Q: What is the target, and where does the binder sit on it?

A: The target is an EthD domain-containing protein. The binder, a nanobody, is modelled against a site made of helices, strands and loops. All structures here are generated by computation, and each effect on binding is a prediction from scoring them, not a measurement.

Q: Here is the target sequence: MTVNATVLYPTEADATFDLDYYLKTHMPLVSKNWSKYGLKSWQVIQYQTAPDGSKPYNIGALLTWESADGLKNALAGEEAATVFGDVPNFSNKSPIFIAGDIVGTS

And here is the starting nanobody: EVQLVESGGGLVQPGRSLTLSCAASGFLNKYFIYGWYRQAPGKQRELVAAISDGGINYADSVKGRFTISRDNAKNSIYLQMNSLRPEDTALYYCARTFPFVPPDFAVWGQGTQVTVSS

Backbone model:
């Protein structure tokens, strides 16, 4: 069963995020290190302000994996240090990470 | 997969000290949380101490007696346990966790036994 991992970077007054680095360097690094674990694709979202005026997150990444085991193995692997260790190069805030089964598509 | 191997457990008398070591098979990274957990027979596994780039956290029951440290050159995490008590008896596990990833993705060692008795 395919799964999604979602990584969210918060909107805060002192938050900085280098989107160009993220797209051109970080996400290719993620693909290079994690494709062997079944990472199939990723999408990066630059969020808009919600209708209620809030914007809790600025940037999100949606990562599609072939299986839950693949995601687990990627996070337990040696490459996770390289992937997560790269975060300071584009963000001064720690992300939120959530994951789940993809239970519907069109 | 990163592997964590604990050592340094043993049988000691109350009031004595032990140092536990946790060797990682890869480089330690400041982005991760490294910690010691313990599980006594019939009890749930509990956090003892954790270390990250953001600081150090101790369980209330060990504050002032235990000290966690890390040595990046040796890829190792240590737990200095002073003034040991019989209630410190447990299987001690080293773990690598992520600050914001569910704990079911943690990497665990196999554990080292600490027994404190007369």
């Amino acid at each position: 069963m395919t799964v999604n991992a979602t990584v969210l970077y918060p909107t805060e007054a002192d938050a900085t995020f280098d989107l160009d680095y993220y797209l051109k360097t970080h996400m290719p690094l993620v693909s290079k290190n994690w494709s062997k674990y079944g990472l199939k694709s990723w999408q990066v979202i630059q969020y808009q302000t919600a209708p209620d005026g809030s914007k809790p997150y600025n940037i999100g990444a949606l990562l599609t994996w072939e299986s839950a085991d693949g995601l687990k193995n990627a996070l337990a692997g040696e490459e996770a240090a390289t992937v997560f260790g790269d975060v300071p190069n584009f963000s001064n805030k720690s992300p939120i990470f959530i994951a789940g089964d993809i239970v519907g598509t069109s | 997969e990163v592997q964590l191997v604990e050592s340094g457990g043993g049988l000691v008398q109350p009031g004595r000290s032990l140092t536990l070591s946790c060797a990682a098979s890869g480089f330690l990274n400041k982005y991760f949380i490294y910690g010691w957990y313990r599980q006594a027979p019939g009890k749930q596994r509990e956090l003892v101490a954790a270390i990250s780039d953001g600081g150090i956290n101790y369980a209330d029951s060990v504050k002032g007696r235990f000290t966690i440290s890390r040595d990046n050159a040796k890829n190792s995490i240590y737990l200095q346990m002073n003034s040991l008590r019989p209630e410190d008896t447990a299987l001690y596990y080293c773990a690598r966790t992520f600050p914001f990833v569910p704990p079911d993705f943690a990497v665990w060692g196999q554990g080292t036994q600490v027994t404190v008795s007369s």

Numbering runs sequentially along each chain, without an antibody scheme. What does changing the binder's Val101 to Arg do?

A: The mutant scores below the starting design. Val101, in CDR3, rests against the target's Phe84 and Phe97, whereas the Arg mutant cannot be placed reliably. A long, charged side chain probably suits this nonpolar patch poorly.

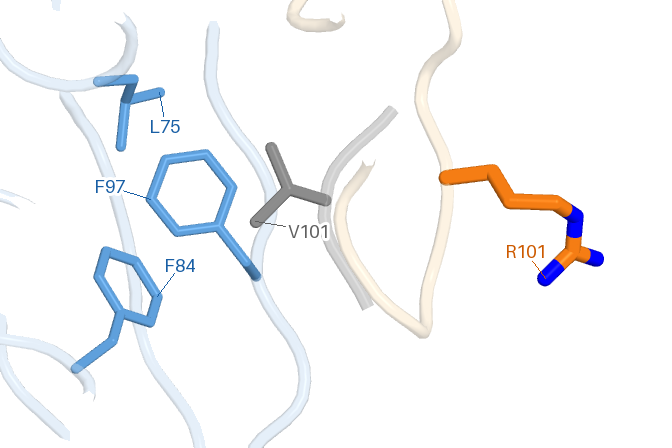
Val101 (gray) to Arg (orange), overlaid on the earlier pose, with target Leu75, Phe84 and Phe97 in blue. Only one of the repeated predictions is pictured each time, with dashes for its possible hydrogen bonds; the text counts only contacts that most of the models share.

Q: What about its neighbour, Phe100 to Val?

A: Computed binding goes down. The ring lies against the target's loop residues Ser94 and Pro95, and with Val the pose becomes uncertain. Val may be too short to cover that surface.

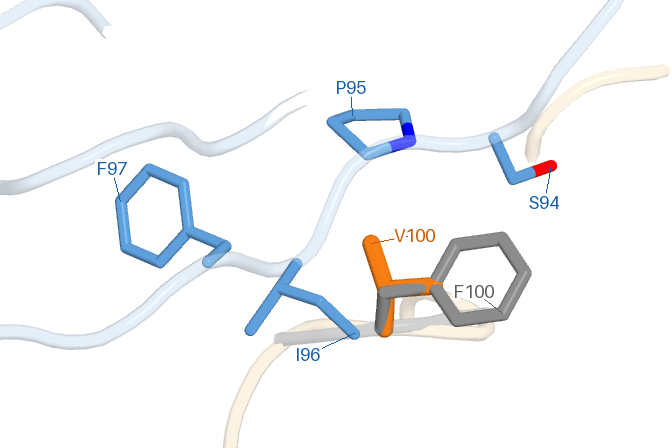
Phe100 to Val, with target Ser94, Pro95, Ile96 and Phe97.

Q: And Phe105 to Glu, further along CDR3?

A: This is expected to reduce affinity. Phe105 contacts Leu71, Lys72 and Leu75 on a target helix. Glu might in principle pair with the lysine, but no dependable pose emerges, which suggests that covering the leucines matters more.

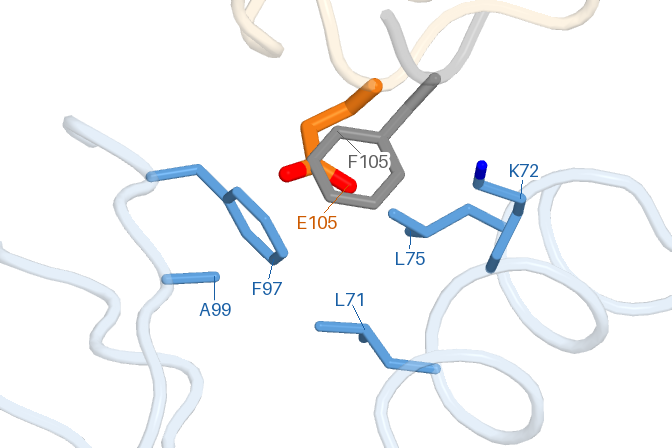
Phe105 to Glu, with target Leu71, Lys72, Leu75, Phe97 and Ala99.

Q: How does Arg96 to Thr fare?

A: It scores about level with the start and is not kept. Arg96, in CDR3, donates a hydrogen bond to the backbone of the target's Leu75. Thr makes no lasting contact and the nanobody sits differently, so similar scores need not mean similar interfaces.

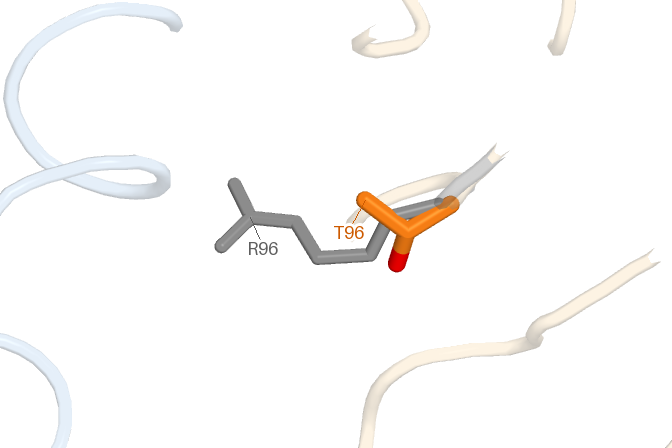
Arg96 to Thr, with the earlier binder overlaid on the new pose and no target residue near enough to draw.

Q: What happens in CDR1 with Phe32 to Tyr?

A: The mutant is predicted to bind more weakly. Phe32 leans on Ala80 and Ala81 in a target helix, and adding a hydroxyl leaves the pose in doubt. Alanine side chains offer that group no hydrogen bond, which may make it costly to bury.

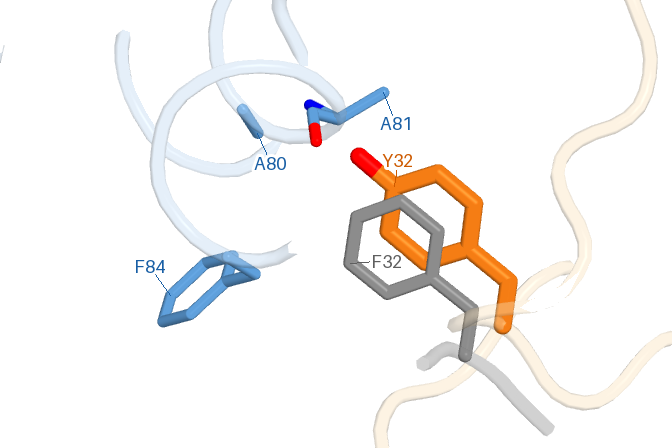
Phe32 to Tyr, with target Ala80, Ala81 and Phe84.

Q: And Phe105 to Asp?

A: It is inferior by the score. The ring's contacts with the target's Leu71, Lys72 and Leu75 give way to an uncertain placement. As with Glu, an acid seems a poor replacement for a broad nonpolar face.

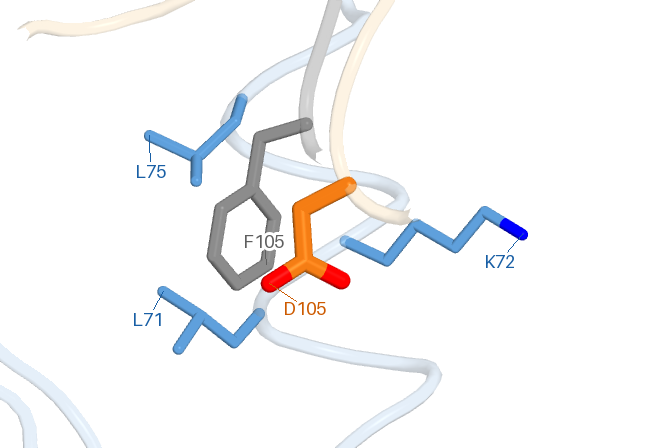
Phe105 to Asp, with target Leu71, Lys72 and Leu75.

Q: What does Arg96 to Asn do?

A: It scores below the start. The side chain that reaches the backbone of the target's Leu75 is gone, and no trustworthy pose remains. Thr also gives up that bond without a penalty, so the contacts do not explain the difference.

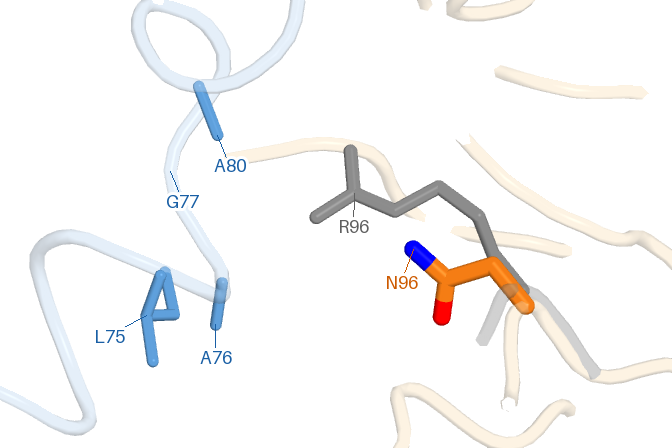
Arg96 to Asn, overlaid on the earlier pose, with target Leu75, Ala76, Gly77 and Ala80.

Q: How about Asn29 to Asp, in CDR1?

A: Computed binding is essentially unchanged. These similarly sized side chains both touch the target's Ala81, although the binder's Val101 loses contact with target Phe84. The starting nanobody remains the best design so far.

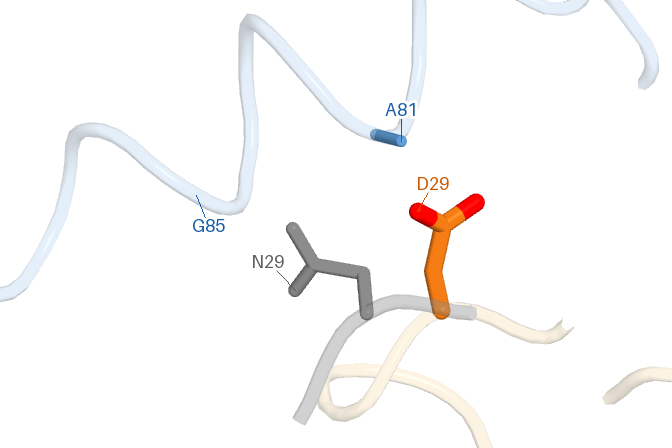
Asn29 to Asp, with target Ala81 and Gly85.

Q: And Pro102 to Arg, in CDR3?

A: The substitution is expected to reduce affinity. Pro102 sits against the target's Phe97, and the mutant has no convincing placement. Losing proline's rigidity or adding a bulky charge could each be responsible.

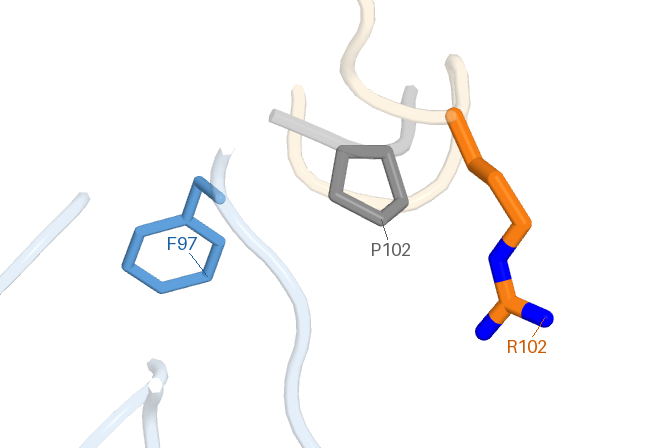
Pro102 to Arg, overlaid on the earlier pose, with target Phe97.

Q: What about Val101 to Leu?

A: This mutant is predicted to bind more tightly and becomes the best design so far. Where Val touches the target's Phe84 and Phe97, Leu lies along the strand at Phe97, Ile98 and Ala99, plausibly helped by its longer nonpolar reach.

Other binder residues adjust. Tyr31 gains contacts with target Ser94 and Pro95, and Phe100 with target Ile96. Meanwhile the binder's Val2, Asn29 and Phe32 let go of target Glu78, Ala81 and Ala80, respectively. Contact thus moves from the helix toward the strand and its adjoining loop.

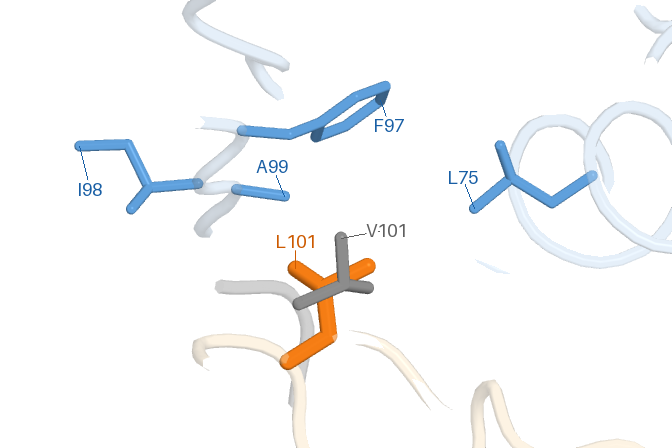
Val101 to Leu, with the earlier binder overlaid on the new pose, beside target Leu75, Phe97, Ile98 and Ala99.

Q: With Leu101 in place, what does Tyr31 to Asn do?

A: Computed binding goes down sharply. This CDR1 tyrosine spans the target's helical Phe84 and Val87 and its loop residues Ser94 and Pro95. With Asn the pose is unreliable, probably because a small amide cannot bridge those surfaces.

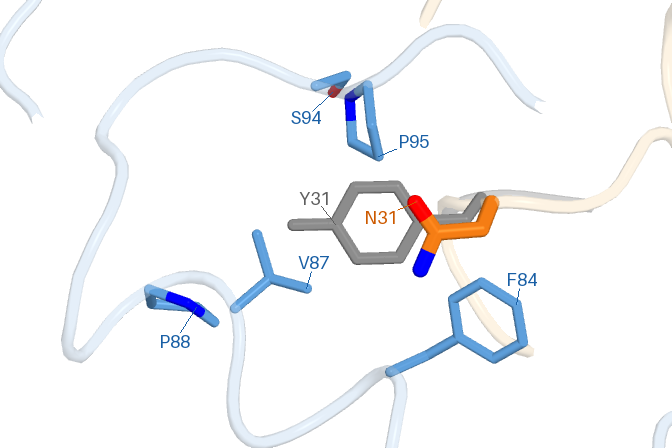
Tyr31 to Asn, overlaid on the earlier pose, with target Phe84, Val87, Pro88, Ser94 and Pro95.

Q: And Phe98 to Leu, in CDR3?

A: It scores far above the best design so far and is carried forward with Leu101. Leu keeps the ring's contacts with the target's Leu75 and Phe84 and adds Phe97, while the binder's Phe105 now reaches target Ala68. A smaller, branched side chain may nestle among these hydrophobic residues better than a flat ring.

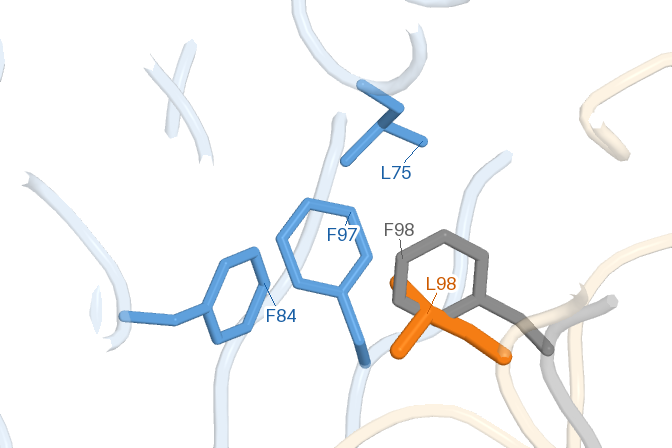
Phe98 to Leu, with target Leu75, Phe84 and Phe97.

Q: How does Ile33 to Val compare with that double mutant?

A: The two are about equal by the score, and Ile stays. Neither side chain at this CDR1 position holds a contact with the target, which may be why trimming a carbon matters little.

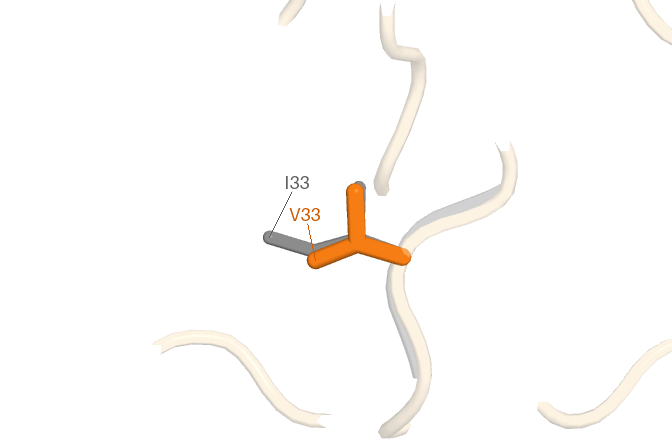
Ile33 to Val, with no target residue near enough to draw.

Q: What about Phe32 to Asn?

A: The mutant is predicted to bind far more weakly. Phe32 now rests on the target's Phe84, whereas Asn only grazes Ala81, and the nanobody shifts. The binder's Tyr31 loses target Phe84, Val87 and Ser94. New contacts from binder Asn29, Tyr31 and Leu98 to target Ala81, Gly85 and Ala80, respectively, apparently cannot compensate.

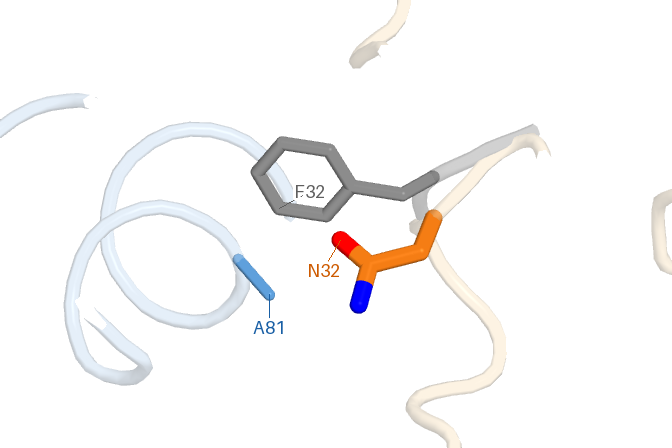
Phe32 to Asn, with the earlier binder overlaid on the new pose, beside target Ala81.

Q: And Phe105 to Tyr?

A: This is expected to enhance affinity, and it joins the two leucines in the best design so far. Tyr retains contact with the target's Ala68, Leu71 and Lys72 and also covers Leu75, which Phe no longer touches in the double mutant. Unlike the acids, it preserves the aromatic face that this helix seems to favor. No hydrogen bond from its hydroxyl is evident.

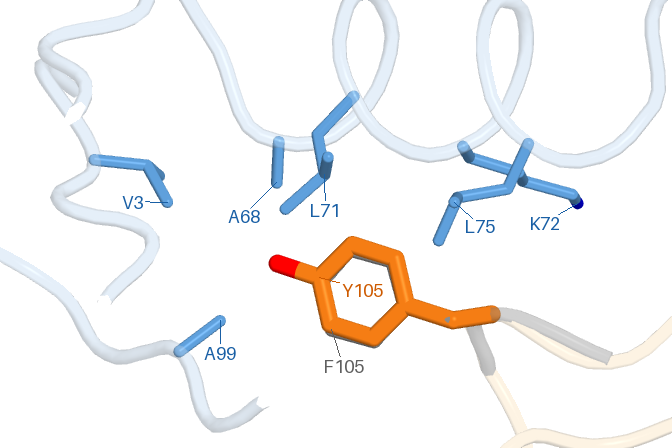
Phe105 to Tyr, with target Val3, Ala68, Leu71, Lys72, Leu75 and Ala99.

Q: What does Phe32 to Ile do?

A: It is far inferior by the score. Ile contacts the target's Ala81 instead of Phe84, and the pose moves. The binder's Tyr31 trades target Ser94 and Pro95 for Pro88, and its Leu98 loses target Leu75. Binder Val2 gains target Glu78, and Arg96 forms a hydrogen bond to the backbone of target Gly77. Since Ile is also nonpolar, the shape of the phenyl ring probably matters here.

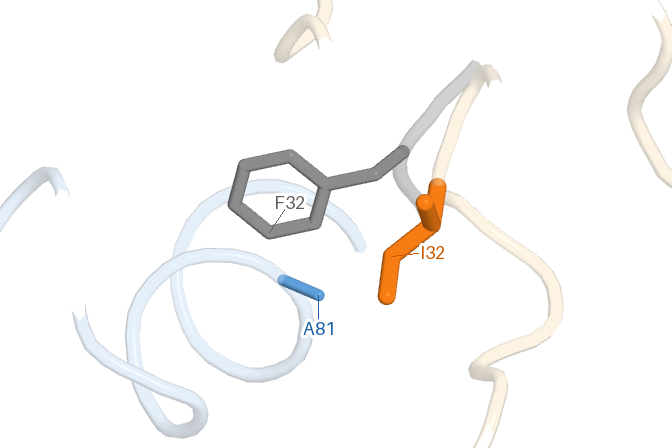
Phe32 to Ile, with the earlier binder overlaid on the new pose, beside target Ala81.

Q: Which design is best overall?

A: The one combining Phe98 to Leu, Val101 to Leu and Phe105 to Tyr. It scores far above the start, and its interface is predicted with confidence.

Its sequence is: EVQLVESGGGLVQPGRSLTLSCAASGFLNKYFIYGWYRQAPGKQRELVAAISDGGINYADSVKGRFTISRDNAKNSIYLQMNSLRPEDTALYYCARTLPFLPPDYAVWGQGTQVTVSS

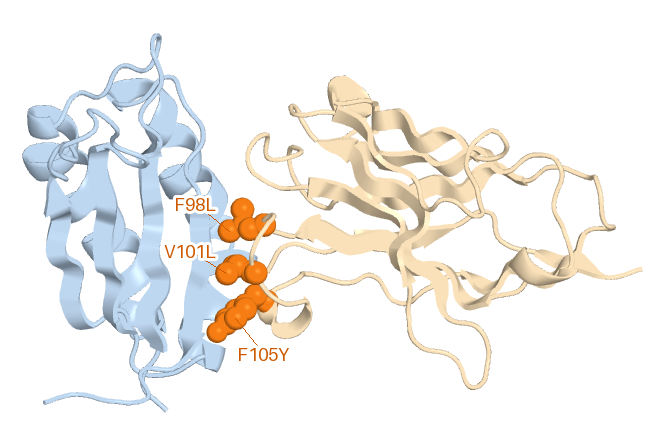
The whole final complex, with the target pale blue, the binder pale orange, and binder Leu98, Leu101 and Tyr105 as orange spheres.

Q: So what does this target want from a binder?

A: The predictions favor closely fitted nonpolar contact. In CDR3, that means Leu98 among the target's Leu75, Phe84 and Phe97, Leu101 along its strand, a large side chain such as Phe100 against its Ile96 and Ile98, and Tyr105 across its helix from Ala68 to Leu75. In CDR1, they favor Tyr31 bridging helix and loop, and an unmodified phenyl ring at position 32 against target Phe84. The binder's Val2 and Arg96 add hydrogen bonds to the target backbone at Ala76 and Leu75, while positions 29 and 33 tolerate the conservative substitutions tried.

They disfavor Arg at binder positions 101 and 102, acids at 105, Val at 100, Asn at 31 or 96, and Tyr, Asn or Ile at 32. Fit appears to count for more than bulk, since computed binding goes up with a larger side chain at 101 but a smaller one at 98.